Scientist: The target is an RRM domain-containing protein from Cryptosporidium: MSNNSRILYVRQLPYDISSTDLYDIFGRHGTIRQIRRGVGEDTKGTAFVVYDEIEDAKSALKQLSGFQVSGRYLTVLFFNNKSHY

The starting antibody Fv, with heavy (HC) and light (LC) chains each numbered sequentially, is: VH: DVQLKQSGPGLVQPSQSLSITCTVSGFSLEDSLIHWVRQSPGKGLEWLGVIFVNGQTNYNAAFISRLTISKDNSKSQVFFKMNSLQANDTGIYYCGRETYSGEIEYWGQGTSVTVSS VL: DIQMTQTTSSLSASLGDRVTISCRASQDIQGDVNWYQQKPDGTVKLLIYYANRLQSGVPSRFSGSGSGTDYSLTISNLEQEDIATYFCQQRRGAHHTFGGGTKLEIK

Modelled complex:
């Protein structure tokens, strides 16, 4: 059963990762509508990545879960309000 | 209700393999990360590894040569296998579900493992 | 790997006391620390995440604080049910290491 979302929630990013780096990493999987990095103390190291197409988000989740950036293993999840429980 | 239920043998001979199955309910395994942690008298809690939503793993370097974590999403099961057990591997082994925020919120009941000398 | 140190392995305190349990990281972990409670029966629960966020369903007498390398868990108004061992865990590094634990007993 797949989670049908165009939006990915990403954690474990290096705090100093640039928007250019994020577009380079995530843009290989499809057209990105928007990337929003967390800027607060409790959201730094996270980002939301919004794709135009659901299938591109699925591809990115599959390829980038556990992807290593600067010694950190990325956590990539579908954004879902129920995931906050 | 979120639950992680563990099964596996409690007594293991030296040099043998440990296999534990973590069966989950109340959440979708295919959307979740599952961690493995053990507790031993000499080292307390020790993080062993994690399996990501896509099945990729990150193992504690001290265990990478003998540890395999895998899963079957259709059965809601995560499999833990560790080879070449010795007496100092005696302890309680836990699986745990990572929350959306990245913490281990829900823990299995633990599997007590004794490696007889 | 980032090492987590809880120098106090055992504490004794009286009901109603305020107890503070310390945890030190071998390098700056920028608040990426969780606190867990393990009851005598082996049950493990998350209490605090990201240094100072109280997990849902956890009594408000639990709180977390700290920054950089130094972090603390505080239990105000200690209750009988708080008999447990308390562990910190960092998630800043690639391997999510735990502290050695602090066992709390009620006098």
């Amino acid at each position: 059963m797949s989670n049908n979302s165009r939006i990915l929630y990403v954690r474990q990013l290096p705090y100093d990762i640039s928007s250019t780096d994020l577009y380079d990493i995530f843009g290989r999987h499809g057209t990105i509508r928007q990337i929003r990095r967390g800027v607060g103390e409790d959201t730094k190291g996270t980002a939301f990545v919004v794709y135009d197409e659901i299938e591109d988000a699925k591809s990115a989740l599959k390829q980038l879960s556990g992807f290593q950036v600067s010694g950190r293993y990325l956590t990539v999840l579908f954004f879902n309000n129920k995931s906050h429980y | 209700d979120v639950q992680l239920k563990q099964s596996g043998p409690g007594l293991v001979q030296p040099s043998q393999s440990l296999s534990i199955t973590c069966t989950v309910s109340g959440f979708s395994l295919e959307d979740s990360l599952i961690h493995w942690v053990r507790q031993s008298p000499g080292k307390g809690l020790e993080w062993l590894g994690v399996i990501f939503v896509n099945g990729q793993t990150n193992y504690n370097a001290a265990f990478i040569s003998r540890l395999t974590i895998s899963k079957d999403n259709s059965k809601s099961q995560v499999f833990f296998k560790m080879n070449s057990l010795q007496a100092n591997d005696t302890g309680i082994y836990y699986c745990g579900r990572e929350t959306y925020s990245g913490e281990i919120e829900y823990w299995g009941q633990g599997t007590s493992v004794t490696v007889s000398s | 790997d980032i090492q987590m140190t809880q120098t106090t392995s055992s504490l004794s305190a009286s009901l109603g006391d305020r107890v503070t349990i310390s945890c030190r990281a071998s390098q700056d972990i920028q608040g990426d620390v969780n606190w867990y409670q393990q009851k005598p029966d082996g049950t493990v629960k998350l209490l605090i995440y990201y240094a100072n966020r109280l997990q849902s369903g956890v009594p408000s007498r639990f709180s977390g604080s700290g920054s950089g390398t130094d972090y603390s868990l505080t239990i105000s108004n200690l209750e009988q049910e708080d008999i447990a061992t308390y562990f910190c865990q960092q998630r800043r590094g690639a391997h999510h290491t735990f502290g050695g634990g602090t066992k709390l007993e009620i006098k």

Colleague: All structures and outcomes here come from computation, not from measured affinities.

Scientist: The first round pairs HC E30H with LC R53Y. E30, in CDR-H1, rests against target M1 and hydrogen-bonds to its backbone, while R53, in CDR-L2, forms a salt bridge with target D42. Is predicted binding weaker or stronger?

Colleague: Much weaker, with no reliable placement on the target. Losing the charge pair may contribute, but I can't separate the two substitutions. The starting design remains the baseline.

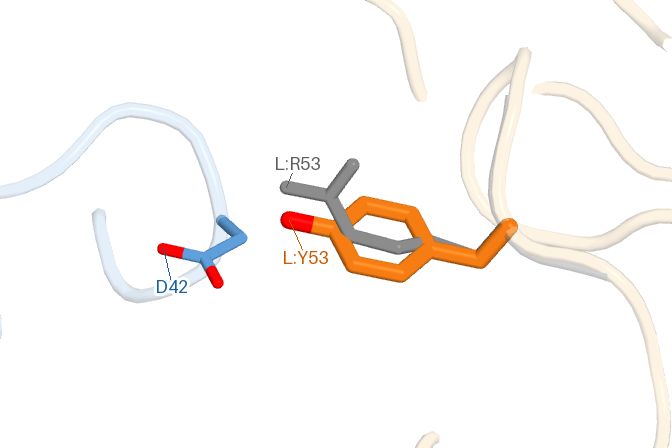
LC R53Y near target D42, overlaid on the earlier pose, with the old side chain gray, the new one orange and target residues blue. Dashes in these pictures mark polar contacts in a single prediction; the text follows the consensus of the predictions, so the two can differ.

Scientist: LC D32, in CDR-L1, only grazes target Q12 and R72. How would D32G change the interaction?

Colleague: It's predicted to weaken it greatly, leaving no dependable pose. Such faint contacts hardly explain that, though glycine removes a negative charge near R72 and may loosen the loop.

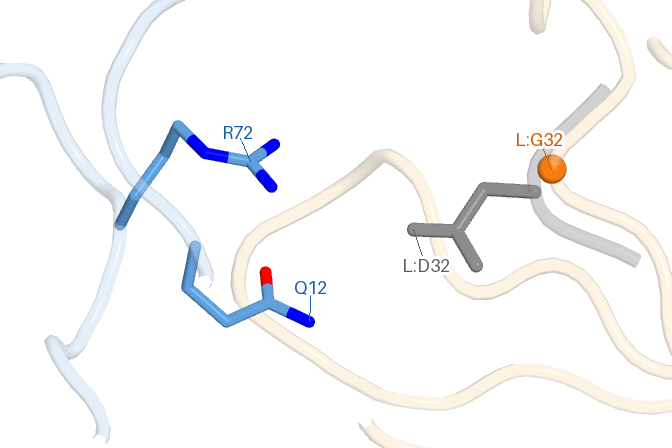
LC D32G overlaid on the earlier pose, with target Q12 and R72.

Scientist: HC E98, in CDR-H3, makes a salt bridge with target R11, and LC G93, in CDR-L3, brushes target R72. What are E98P and G93N together likely to do to binding?

Colleague: Likely diminish it sharply, and the complex can't be modelled with confidence. Proline can't pair with arginine, and both substitutions restrict the backbone, so either could be responsible.

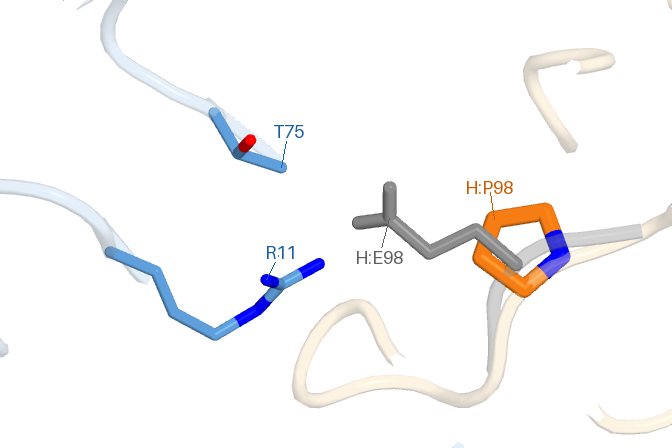
HC E98P overlaid on the earlier pose, with target R11 and T75.

Scientist: Back to LC D32 and its light touch on target Q12 and R72. Is D32E likely to be harmful?

Colleague: No, it's predicted to be beneficial, and it becomes the baseline. E32 forms a salt bridge with R72, and both packs against and hydrogen-bonds to target Y15. The extra methylene probably brings the carboxylate within reach of partners that aspartate falls short of. HC Y100 also gains contact with target N80, while HC E30 and LC R92 lose some packing.

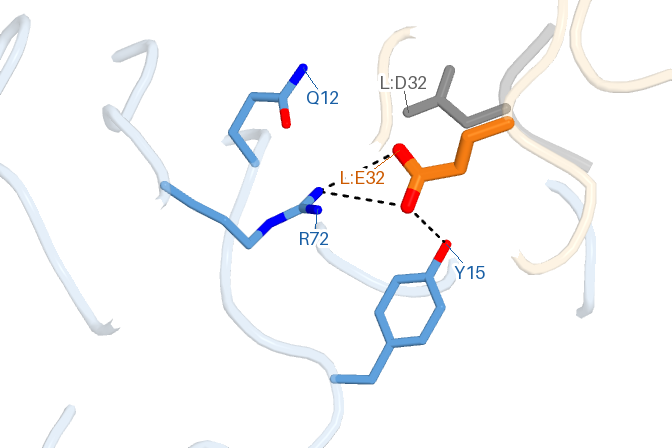
LC D32E with target Q12, Y15 and R72.

Scientist: HC N58, in CDR-H2, lies against target Y73. LC R92, in CDR-L3, lies against target Y15, and its backbone hydrogen-bonds to target R72, putting two positive charges close together. Weaker or stronger with N58H and R92G?

Colleague: Stronger, by prediction, so both join the baseline. H58 keeps the Y73 contact and adds a hydrogen bond to the backbone of target G66, although HC F52 slips off Y73. G92 only skims target Q12 and R72. The new bond, relief of charge repulsion, or both could account for the gain.

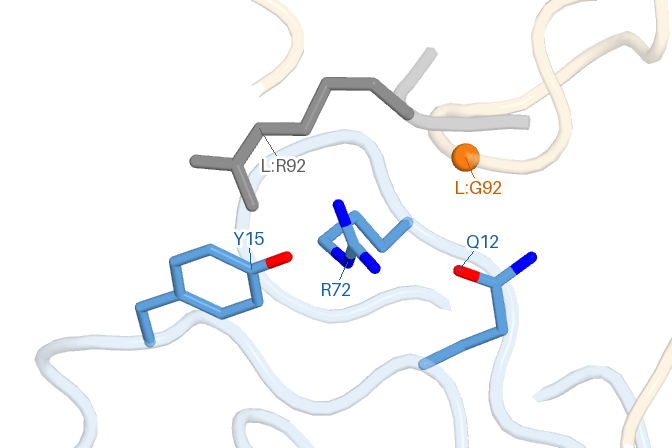
LC R92G with target Q12, Y15 and R72.

Scientist: Nearby, LC A94 sits against target Y73. How would A94G change the interaction?

Colleague: It's expected to strengthen it, and it carries forward too. G94 just brushes target G71 and Y73, and LC R53 loses its salt bridge to target D42, so the contacts don't explain the gain. Perhaps a more flexible CDR-L3 settles more easily.

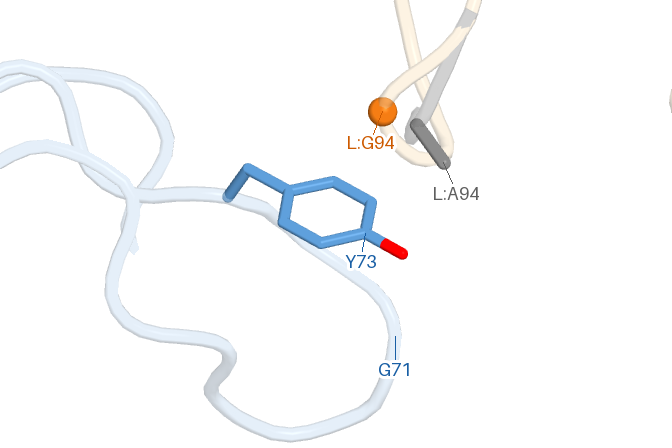
LC A94G with target G71 and Y73.

Scientist: HC Q56, in CDR-H2, scarcely reaches target S65 and G66. What's Q56R likely to do?

Colleague: Likely diminish binding, so Q56 stays. Arginine hydrogen-bonds to the backbone of target Q63 and S65 and presses against G66, but HC H58 loses its own bond to G66. The new contacts may come at the expense of a more useful one.

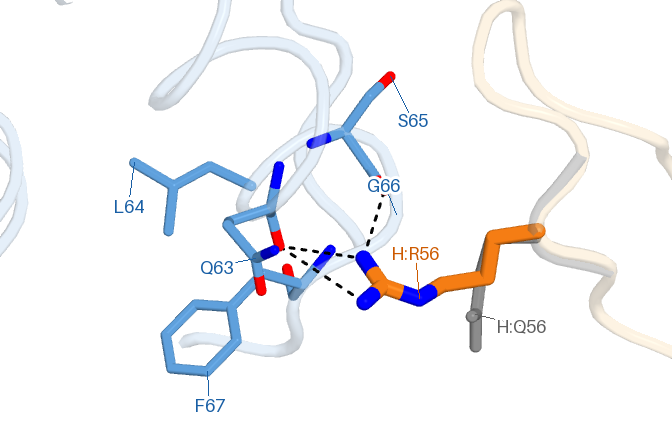
HC Q56R with target Q63 through F67.

Scientist: HC S101, in CDR-H3, makes glancing contact with target R11 and H84. Is S101Q likely to be harmful?

Colleague: No, likely neutral, and the baseline stands. Glutamine reaches the backbone of H84, but a hydrogen bond so near the target's chain end may be little better than one to water.

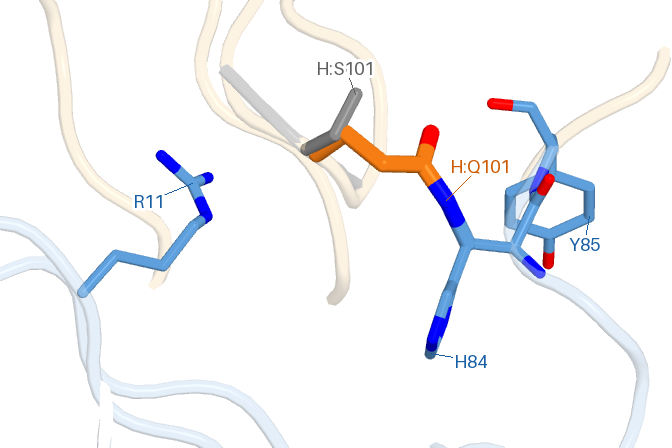
HC S101Q with target R11, H84 and Y85.

Scientist: HC L33, in CDR-H1, packs against T75 on a target strand. Weaker or stronger with L33N?

Colleague: Far weaker in the prediction. Asparagine hardly touches T75, and HC Y100 loses its hold on target N80. Leucine's nonpolar shape probably fits this spot and helps position the neighboring loops.

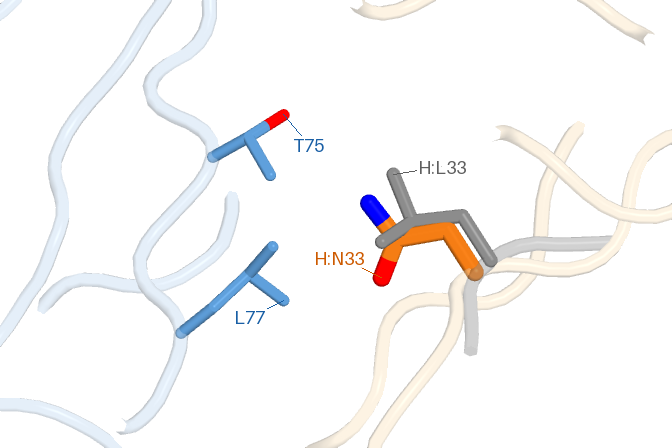
HC L33N with target T75 and L77.

Scientist: In the current baseline, HC E30 only grazes target M1 and S2. How would E30T change the interaction?

Colleague: It likely wouldn't, and it isn't kept. Threonine makes no lasting contact. HC D31 loses a hydrogen bond to target S2, while LC Q30 and Y50 gain bonds to target K44 and the E41 backbone, respectively. E30 seems to contribute little by now.

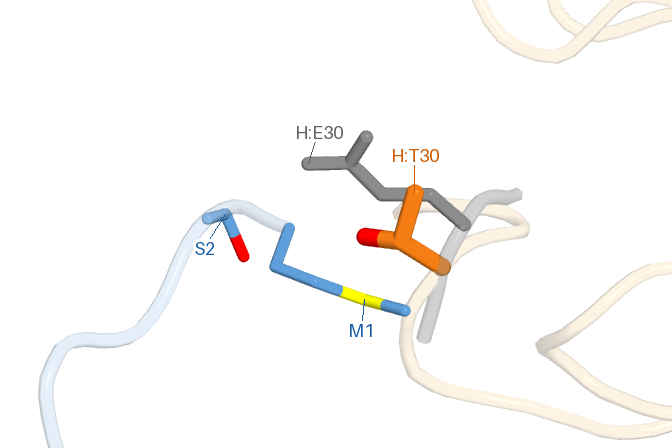
HC E30T with target M1 and S2.

Scientist: HC Y100, in CDR-H3, nestles against target Y9, L77, N80 and H84. Its backbone hydrogen-bonds to target R11, and its side chain to the N80 backbone. What's Y100L likely to do?

Colleague: Likely diminish binding. Leucine keeps Y9 and the R11 bond and reaches target Y85, and HC D31 gains a bond to target N3. But L77, N80 and H84 are lost, presumably because leucine lacks the broad ring and hydroxyl that span this patch.

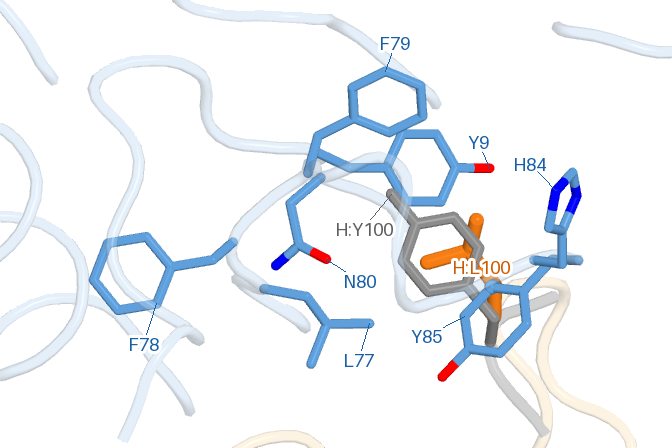
HC Y100L with target Y9, L77, N80, H84 and neighboring residues.

Scientist: LC Y50, in CDR-L2, has no consistent target contact in the baseline. Is Y50H likely to be harmful?

Colleague: No, likely neutral, so Y50 stays. Histidine just brushes target E41. The HC loses contacts with target S2, S65 and N80, yet the prediction hardly moves, suggesting some tolerance here.

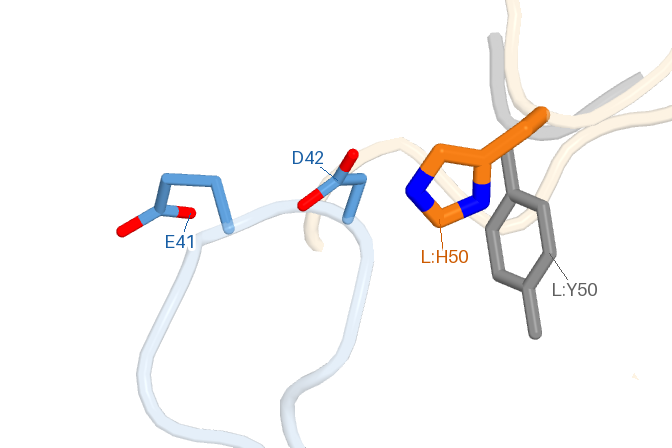
LC Y50H with target E41 and D42.

Scientist: HC L33 rests on target T75, and HC S101 skims target R11 and H84. Weaker or stronger with L33H and S101Q?

Colleague: Predicted to be much weaker, with no trustworthy pose. S101Q alone is neutral, which points to L33H. A rigid, polar ring probably fits poorly where leucine sits.

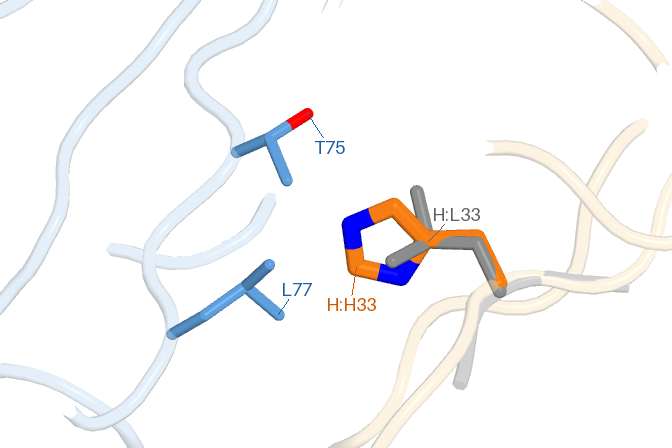
HC L33H overlaid on the earlier pose, with target T75 and L77.

Scientist: How would HC E98Y change the interaction, given E98's salt bridge with target R11?

Colleague: It's predicted to weaken it severely, and no convincing pose emerges. Tyrosine adds bulk and removes the charge. That charge may matter all the more because LC R91, also positive, lies close to R11.

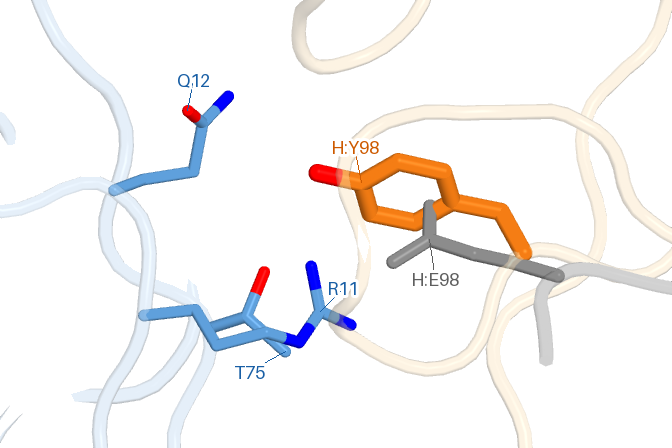
HC E98Y overlaid on the earlier pose, with target R11, Q12 and T75.

Scientist: HC L33 contacts target T75, while HC Y100 spans target Y9, L77, N80 and H84 and bonds to R11. What are L33N and Y100L together likely to do?

Colleague: Likely diminish binding greatly. N33 now hydrogen-bonds to T75, while L100 retains only Y9 and the backbone bond to R11. Each substitution is unfavorable alone, and the new bond apparently can't replace the lost packing.

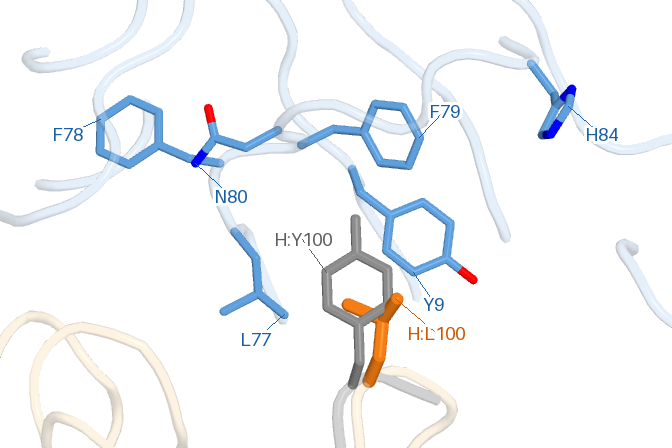
HC Y100L with target Y9, L77, N80, H84 and neighboring residues.

Scientist: Which design comes out best overall?

Colleague: The one carrying HC N58H with LC D32E, R92G and A94G. Its predicted binding is far better than the start's, though the modelled interface is only moderately confident.

Its sequence is: VH: DVQLKQSGPGLVQPSQSLSITCTVSGFSLEDSLIHWVRQSPGKGLEWLGVIFVNGQTHYNAAFISRLTISKDNSKSQVFFKMNSLQANDTGIYYCGRETYSGEIEYWGQGTSVTVSS VL: DIQMTQTTSSLSASLGDRVTISCRASQDIQGEVNWYQQKPDGTVKLLIYYANRLQSGVPSRFSGSGSGTDYSLTISNLEQEDIATYFCQQRGGGHHTFGGGTKLEIK

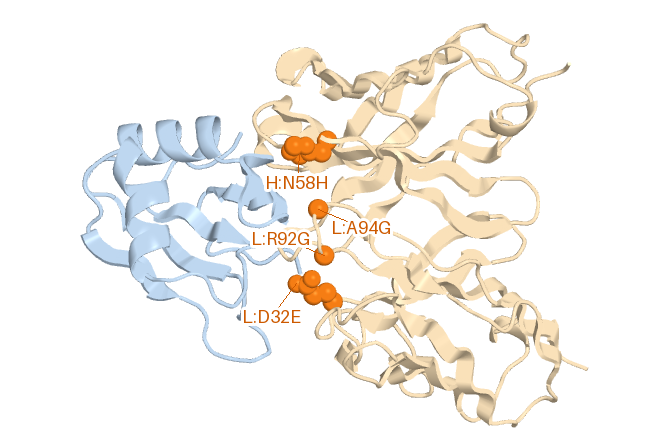
The final complex, with the target pale blue, the binder pale orange and side chains that differ from the start as orange spheres.

Scientist: So what does this target want from a binder?

Colleague: The predictions favor acidic partners for two target arginines: HC E98 for R11, and LC E32, long enough to reach both R72 and Y15. They favor nonpolar leucine at HC 33 against target T75, and tyrosine at HC 100 across target Y9, L77, N80 and H84. HC F52, V53 and N54 cover target L61, K62, S65 and G66, though they are never varied. Glycine is favored at LC 94, and HC H58 and LC G92 are supported as a pair.

HC 30, HC 101 and LC 50 each tolerate a substitution without predicted gain. The predictions argue against removing either key acid, making HC 33 polar, trading HC Y100 for leucine, or placing arginine at HC 56, where extra hydrogen bonds accompany a worse result.